Side-chain changes in a minibinder for a Streptomyces collagen-like protein

The starting design is a minibinder of 94 residues, built largely from strands. Its target is a collagen-like protein from an unclassified Streptomyces, possibly just one domain of it.

Target sequence: MALRGGPPRRLQNNPLGGILRDLDRRSRTTTRRKKPAPPEAIEGPRGPRGPRGEQGPPAVPSAGSVVETGDDGRAVWAYPERYEEAPVLTAVAMSERPAVVVLEDVQEGFAVVRVWQVRPDPVSGLACPVGSGVRVHVTARPARASG

Starting binder sequence: GHQRYAAPGLRVEFSERTNTLAIQDADGRSMALRMRPEENPSLPDEPGARRLRAIPSPQYSGIKNKTAVVSRDRIEVEYEYDGETYRFVAERVQ

Predicted structure:
């Protein structure tokens, strides 16, 4: 029963509640996609024997989020789970004007998108400056559909 | 390119294409930061290391002063959270 004292565990290497919190982690993120290990790991007596074991090689599920672009029109999204290969990514900007969204980098664990927004220009008729502060709806799906 | 590193309980990746630092913990939680070179860096301790600073992002605004020293063989990450400074080192993996 040592006092809490000493080294704060949840402050060890990463303060994100979802990354390094060990004591309060559930209270922050709820159980949406908590651990990938469902509770039946102990329950299934002979579970891996017959079926193609969805637990054996479970596919990384699809994920979605909303990210916001910074001053240069870019946003980065870290997926909740890492894929085995770069996922199929879609991105749609929430914009009152037409916007162009570009996938600048799509990796197994994260993606970078960039937004430009079309607007009138007194000289050239149209301009396409970067879209700062633009919310982008993003989704990621496994590149291989799981059977 | 794209290099992988590890620290206790963490997988760390750095993509040179977009200067992106990605971190994943053992529970599968993750974050990713776009980085830029620091404007007036102190000399790095190692030759070939690059000192980078995270570009501000609203989704991580509670973590402050995020910096990294990135080299081929290791990444050292430092940041402030809730008034405390934290640091960890990740070393390259295959």

The binder's second, third and fourth strands lie against a target sheet that displays V76, A78, F110 and V112. Around this nonpolar patch, binder E13 and R34 form salt bridges with target R82 and D72, while binder S15 and T18 hydrogen-bond to target D105. Nearby, binder D25, R29 and M31 meet a target helix around I19. All structures and binding effects described here are computed estimates, and none has been tested by experiment.

We begin with S42→R, at a binder loop serine that has no steady contact with the target. The mutant ranks about the same as the start and is not kept. The arginine finds no lasting partner either, probably because this loop lies away from the interface.

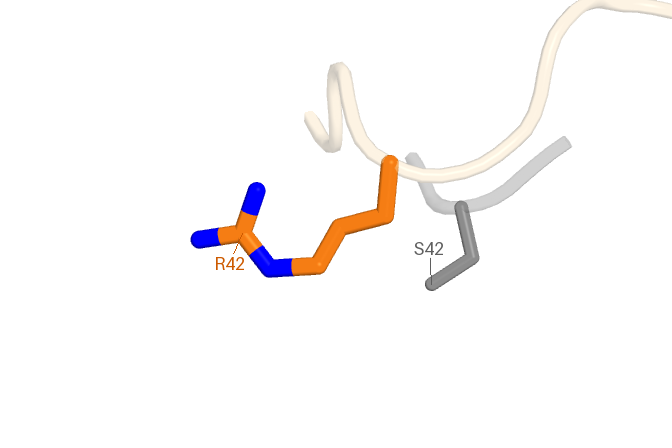
S42→R, with the old binder laid onto the new pose and no target residue near enough to draw; close-ups show old side chains gray, new ones orange and target residues blue. These views use one predicted model apiece and draw its polar contacts as dashes; only those that persist from model to model count as bonds in the text.

Next comes T18→R + G28→D. Binder T18, in a loop, hydrogen-bonds to target D105 and touches V112, while binder G28 only grazes target P80 and E81. The pair is expected to hurt binding greatly, and no reliable placement of the binder emerges. Arginine may be too long for the threonine's site, or aspartate may be repelled by E81; the effects cannot be separated.

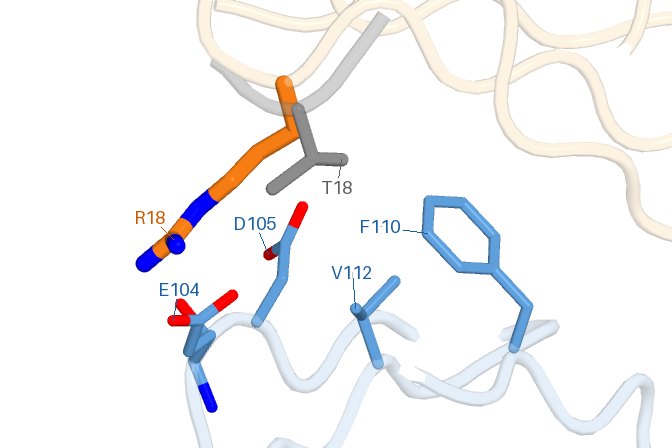
T18→R laid onto the earlier pose, beside target E104, D105, F110 and V112.

In H2→S + L10→Y, the first-strand histidine brushes target Q107 and E108, and the second-strand leucine has no steady partner. The ranking is essentially unchanged, so the start stays. Binder S2 hydrogen-bonds to target Q107, and Y10 to the backbone of target L16. These new bonds may merely replace bonds to water.

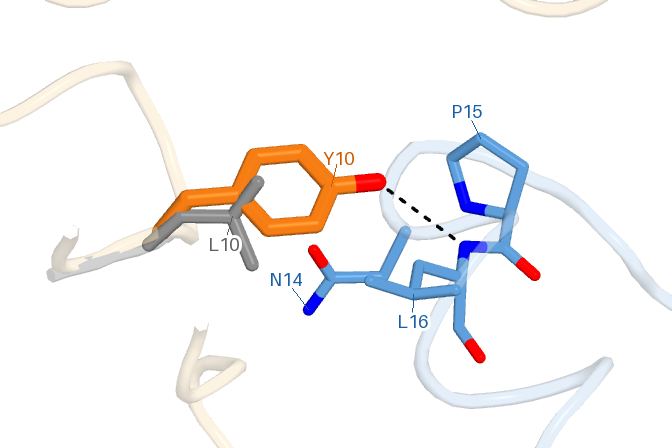
L10→Y near target N14, P15 and L16, with the old binder laid onto the new pose.

D27→V + R34→E alters a loop aspartate with no steady contact and the fourth-strand arginine that pairs with target D72 and lies along R74 and V76. This mutant ranks far worse, and its position on the target is uncertain. Charge reversal beside D72 is a plausible cause, although the valine may contribute.

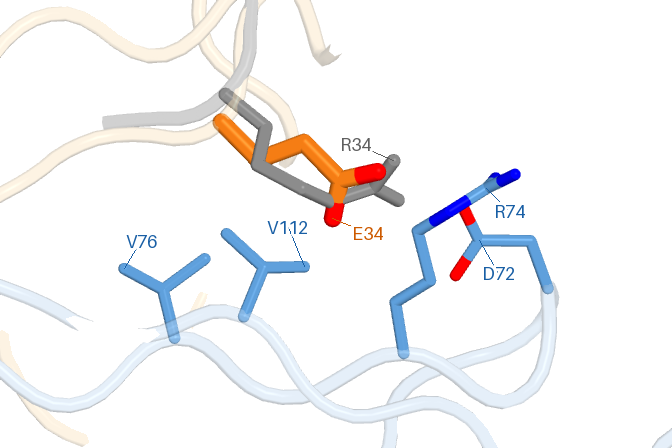
R34→E with target D72, R74, V76 and V112.

Both changes in A22→F + D25→N fall on the binder's third strand, where A22 touches target F110 and D25 touches target I19. Together they are expected to help greatly, and the mutant becomes the best design so far. Binder F22 covers target G109 as well as F110, N25 rests against target L20, and binder H2 also reaches F110. Glycine has no side chain, so G109 plausibly leaves room for a ring to bury more surface, but this mutant cannot divide the credit.

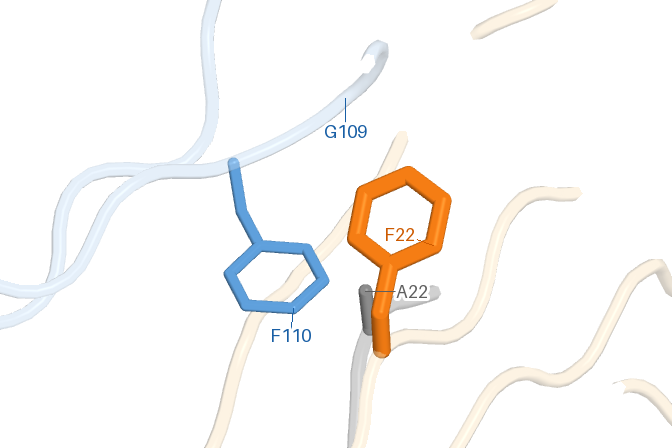
A22→F against target G109 and F110.

On that new background, Q24→D replaces a third-strand glutamine that leans on target R82. It ranks far worse, with no dependable bound arrangement. An acid near arginine sounds attractive, but aspartate is shorter and less suited to strands, so it may lose the contact without reaching a salt bridge.

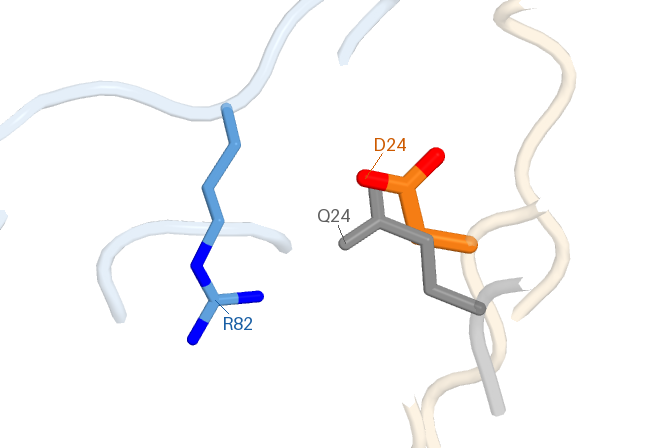
Q24→D beside target R82.

T18→D + M31→I changes the threonine bonded to target D105 and a fourth-strand methionine touching target I19. The predicted effect on binding is a large loss. Binder I31 still touches I19, but D18 sets a negative charge beside D105 and loses the hydrogen bond, while binder H2 lets go of target Q107 and F110. Repulsion is a likely contributor, though neither change is tested alone.

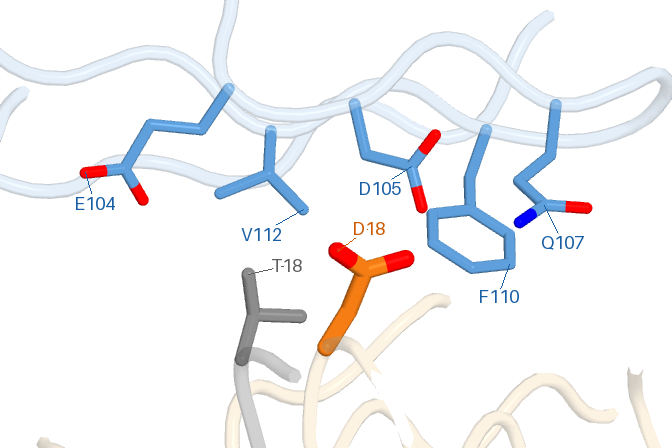
T18→D among target E104, D105, Q107, F110 and V112.

Now consider A32→L + F88→N. Binder A32, on the fourth strand, touches target F110, and F88, on the eighth, lies against P15 and L16 of the target helix. The result ranks far below the best design so far. L32 reaches target V76, W77 and A78 as well as F110, but the binder shifts and its T18 loses the bond to D105. N88 only skims the helix. Leucine may wedge the sheets apart while asparagine gives up nonpolar cover.

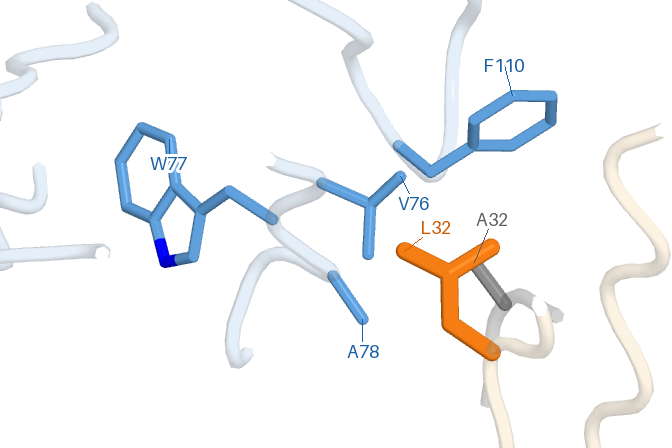
A32→L with target V76, W77, A78 and F110.

In H2→N + N25→D, the binder histidine touches target Q107 and F110, and the asparagine touches target L20. The mutant ranks about level and is not adopted. N2 keeps Q107, and D25 moves to target G17. Since restoring aspartate costs nothing evident here, F22 probably supplied most of the earlier gain.

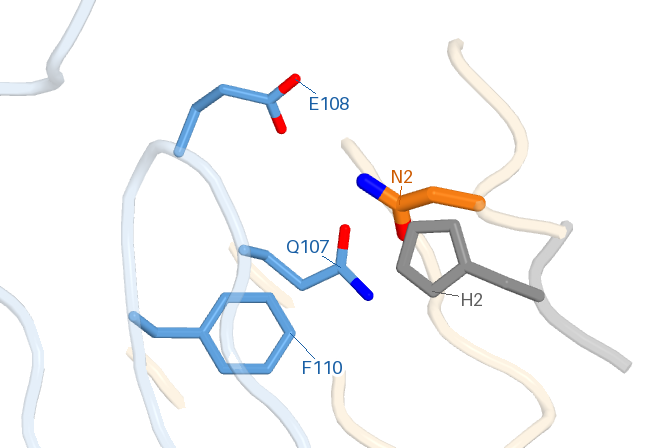
H2→N near target Q107, E108 and F110.

T20→Y enlarges a third-strand threonine seated against target F110 and V112. This change is expected to hurt badly. Tyrosine hydrogen-bonds to target R74 and E104, but it leaves F110, the binder moves, and its S15 loses the bond to D105. New bonds apparently cannot repay the disturbed fit.

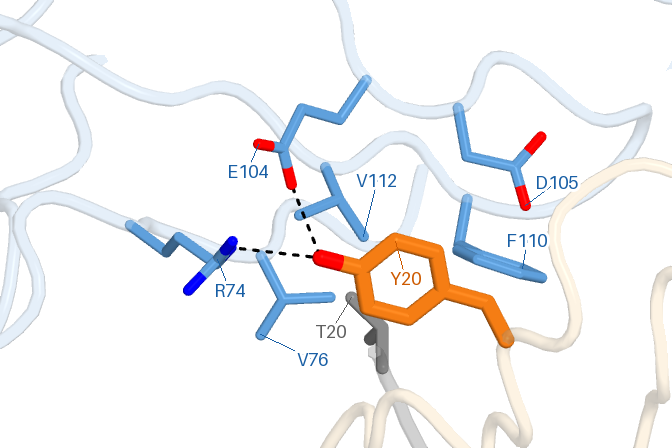
T20→Y among target R74, V76, E104, D105, F110 and V112.

A32→F returns to the binder alanine that touches target F110, this time as a single change. It ranks far worse, and the binder has no trustworthy placement. Taken with the leucine mutant, this suggests that the gap between the sheets admits only a small side chain.

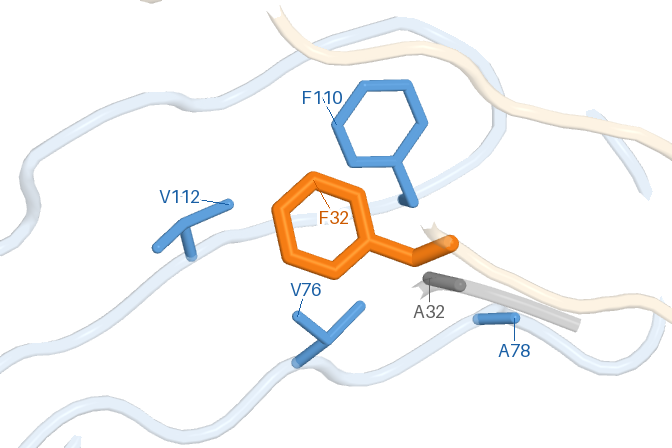
A32→F facing target V76, A78, F110 and V112.

F22→R + R34→W replaces the ring over target G109 and F110, along with the arginine paired with target D72. A large loss of binding is predicted, without a credible pose to inspect. Putting a charge on the nonpolar patch is probably costly, and tryptophan may be too bulky, but either could be responsible.

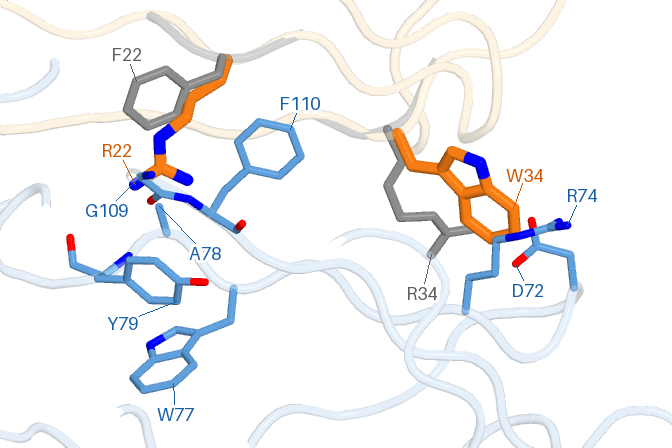
R34→W + F22→R laid onto the earlier pose, with target D72, R74, W77, A78, Y79, G109 and F110.

T20→V + N25→D changes the binder residues touching target F110 and V112, and target L20, respectively. The mutant ranks much worse. V20 contacts target V76 and F110 but not V112, and D25 has no steady partner. Because D25 was tolerated before, suspicion falls on valine. It is close to threonine in size, so the hydroxyl may matter, although the contacts do not show why.

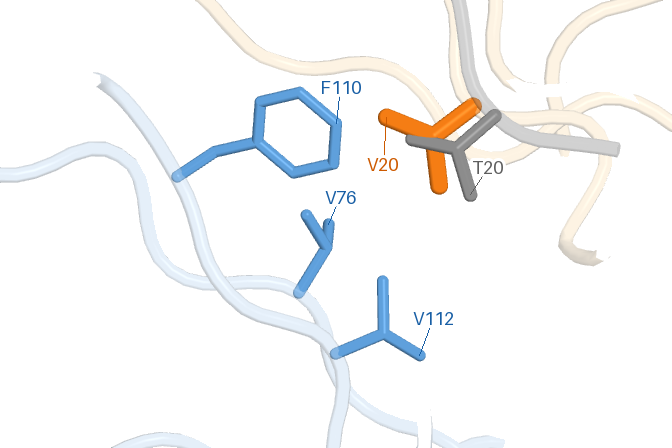
T20→V with target V76, F110 and V112.

With R34→F, only the arginine that pairs with target D72 and lies along R74 and V76 changes. No clear effect on binding is expected, and arginine stays. The ring spreads over target R74, A75, V76 and V112, while the salt bridge and binder T18's bond to D105 disappear. Nonpolar contact seems to compensate, so the salt bridge appears replaceable.

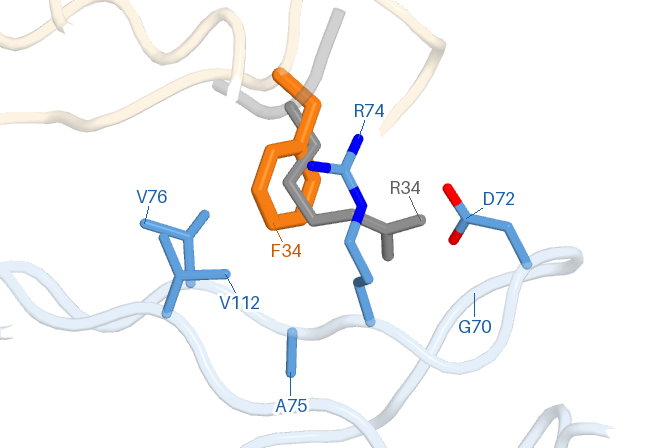
R34→F near target G70, D72, R74, A75, V76 and V112.

R17→E + R34→E reverses two binder charges: loop residue R17 hydrogen-bonds to the backbone of target E104, and R34 pairs with target D72. This ranks far worse. E17 has no steady contact, and E34 sits near the like charge of D72. Since phenylalanine is tolerated at 34, repulsion by the target's acids and the loss of R17's bond are likelier explanations than the missing salt bridge alone.

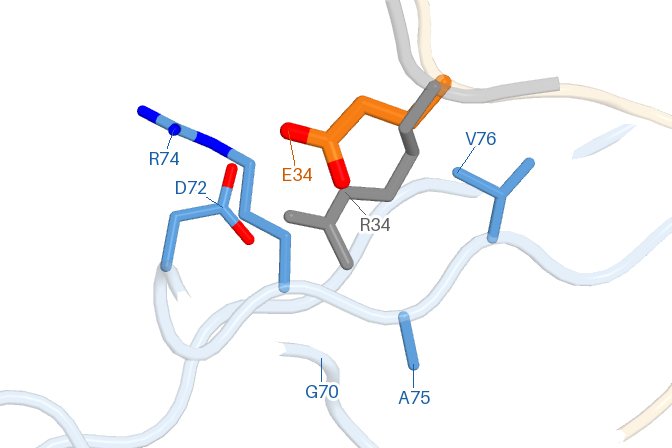
R34→E beside target G70, D72, R74, A75 and V76.

R29→V shortens a fourth-strand arginine that rests on L20 of the target helix. It is expected to help and becomes the best design so far. V29 touches target L20 and D24, binder N25 gains a hydrogen bond to the backbone of target G17, and binder M31 reaches target L16. A compact, strand-favoring side chain probably lets the helix settle more snugly.

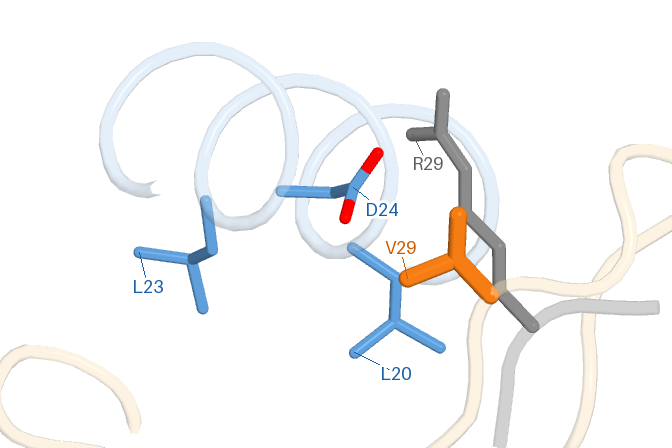
R29→V against target L20, L23 and D24.

The best design overall carries A22→F + D25→N + R29→V. It ranks far better than the start, and its interface is predicted with confidence.

Final binder sequence: GHQRYAAPGLRVEFSERTNTLFIQNADGVSMALRMRPEENPSLPDEPGARRLRAIPSPQYSGIKNKTAVVSRDRIEVEYEYDGETYRFVAERVQ

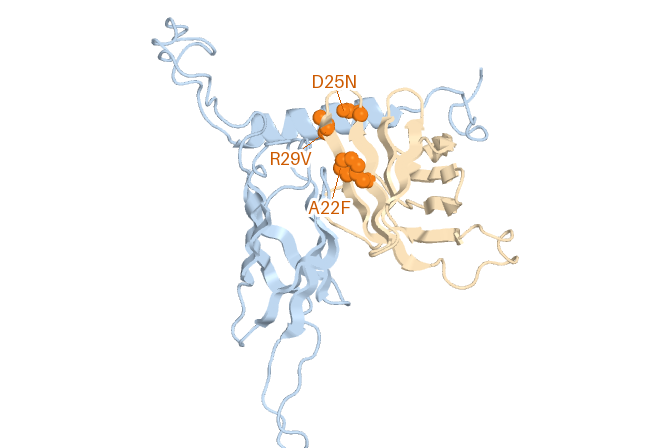
The final complex, with the target pale blue, the binder pale orange and side chains that differ from the start as orange spheres.

For this target, the predictions favor nonpolar cover on both the sheet and the helix. On the sheet, that means an aromatic ring at binder 22 over target G109 and F110, with small neighbors: threonine at 20 and alanine at 32. On the helix, it means valine at binder 29 against target L20, with M31 and F88 retained around target L16. At the polar rim, the predictions favor keeping binder T18 by target D105 and Q24 by target R82, and either arginine or phenylalanine at binder 34. They argue against added bulk at 20 or 32, valine at 20, aspartate at 24 and, less certainly because the changes came in pairs, charge at 18 or 22 and acids facing target D72 or E104.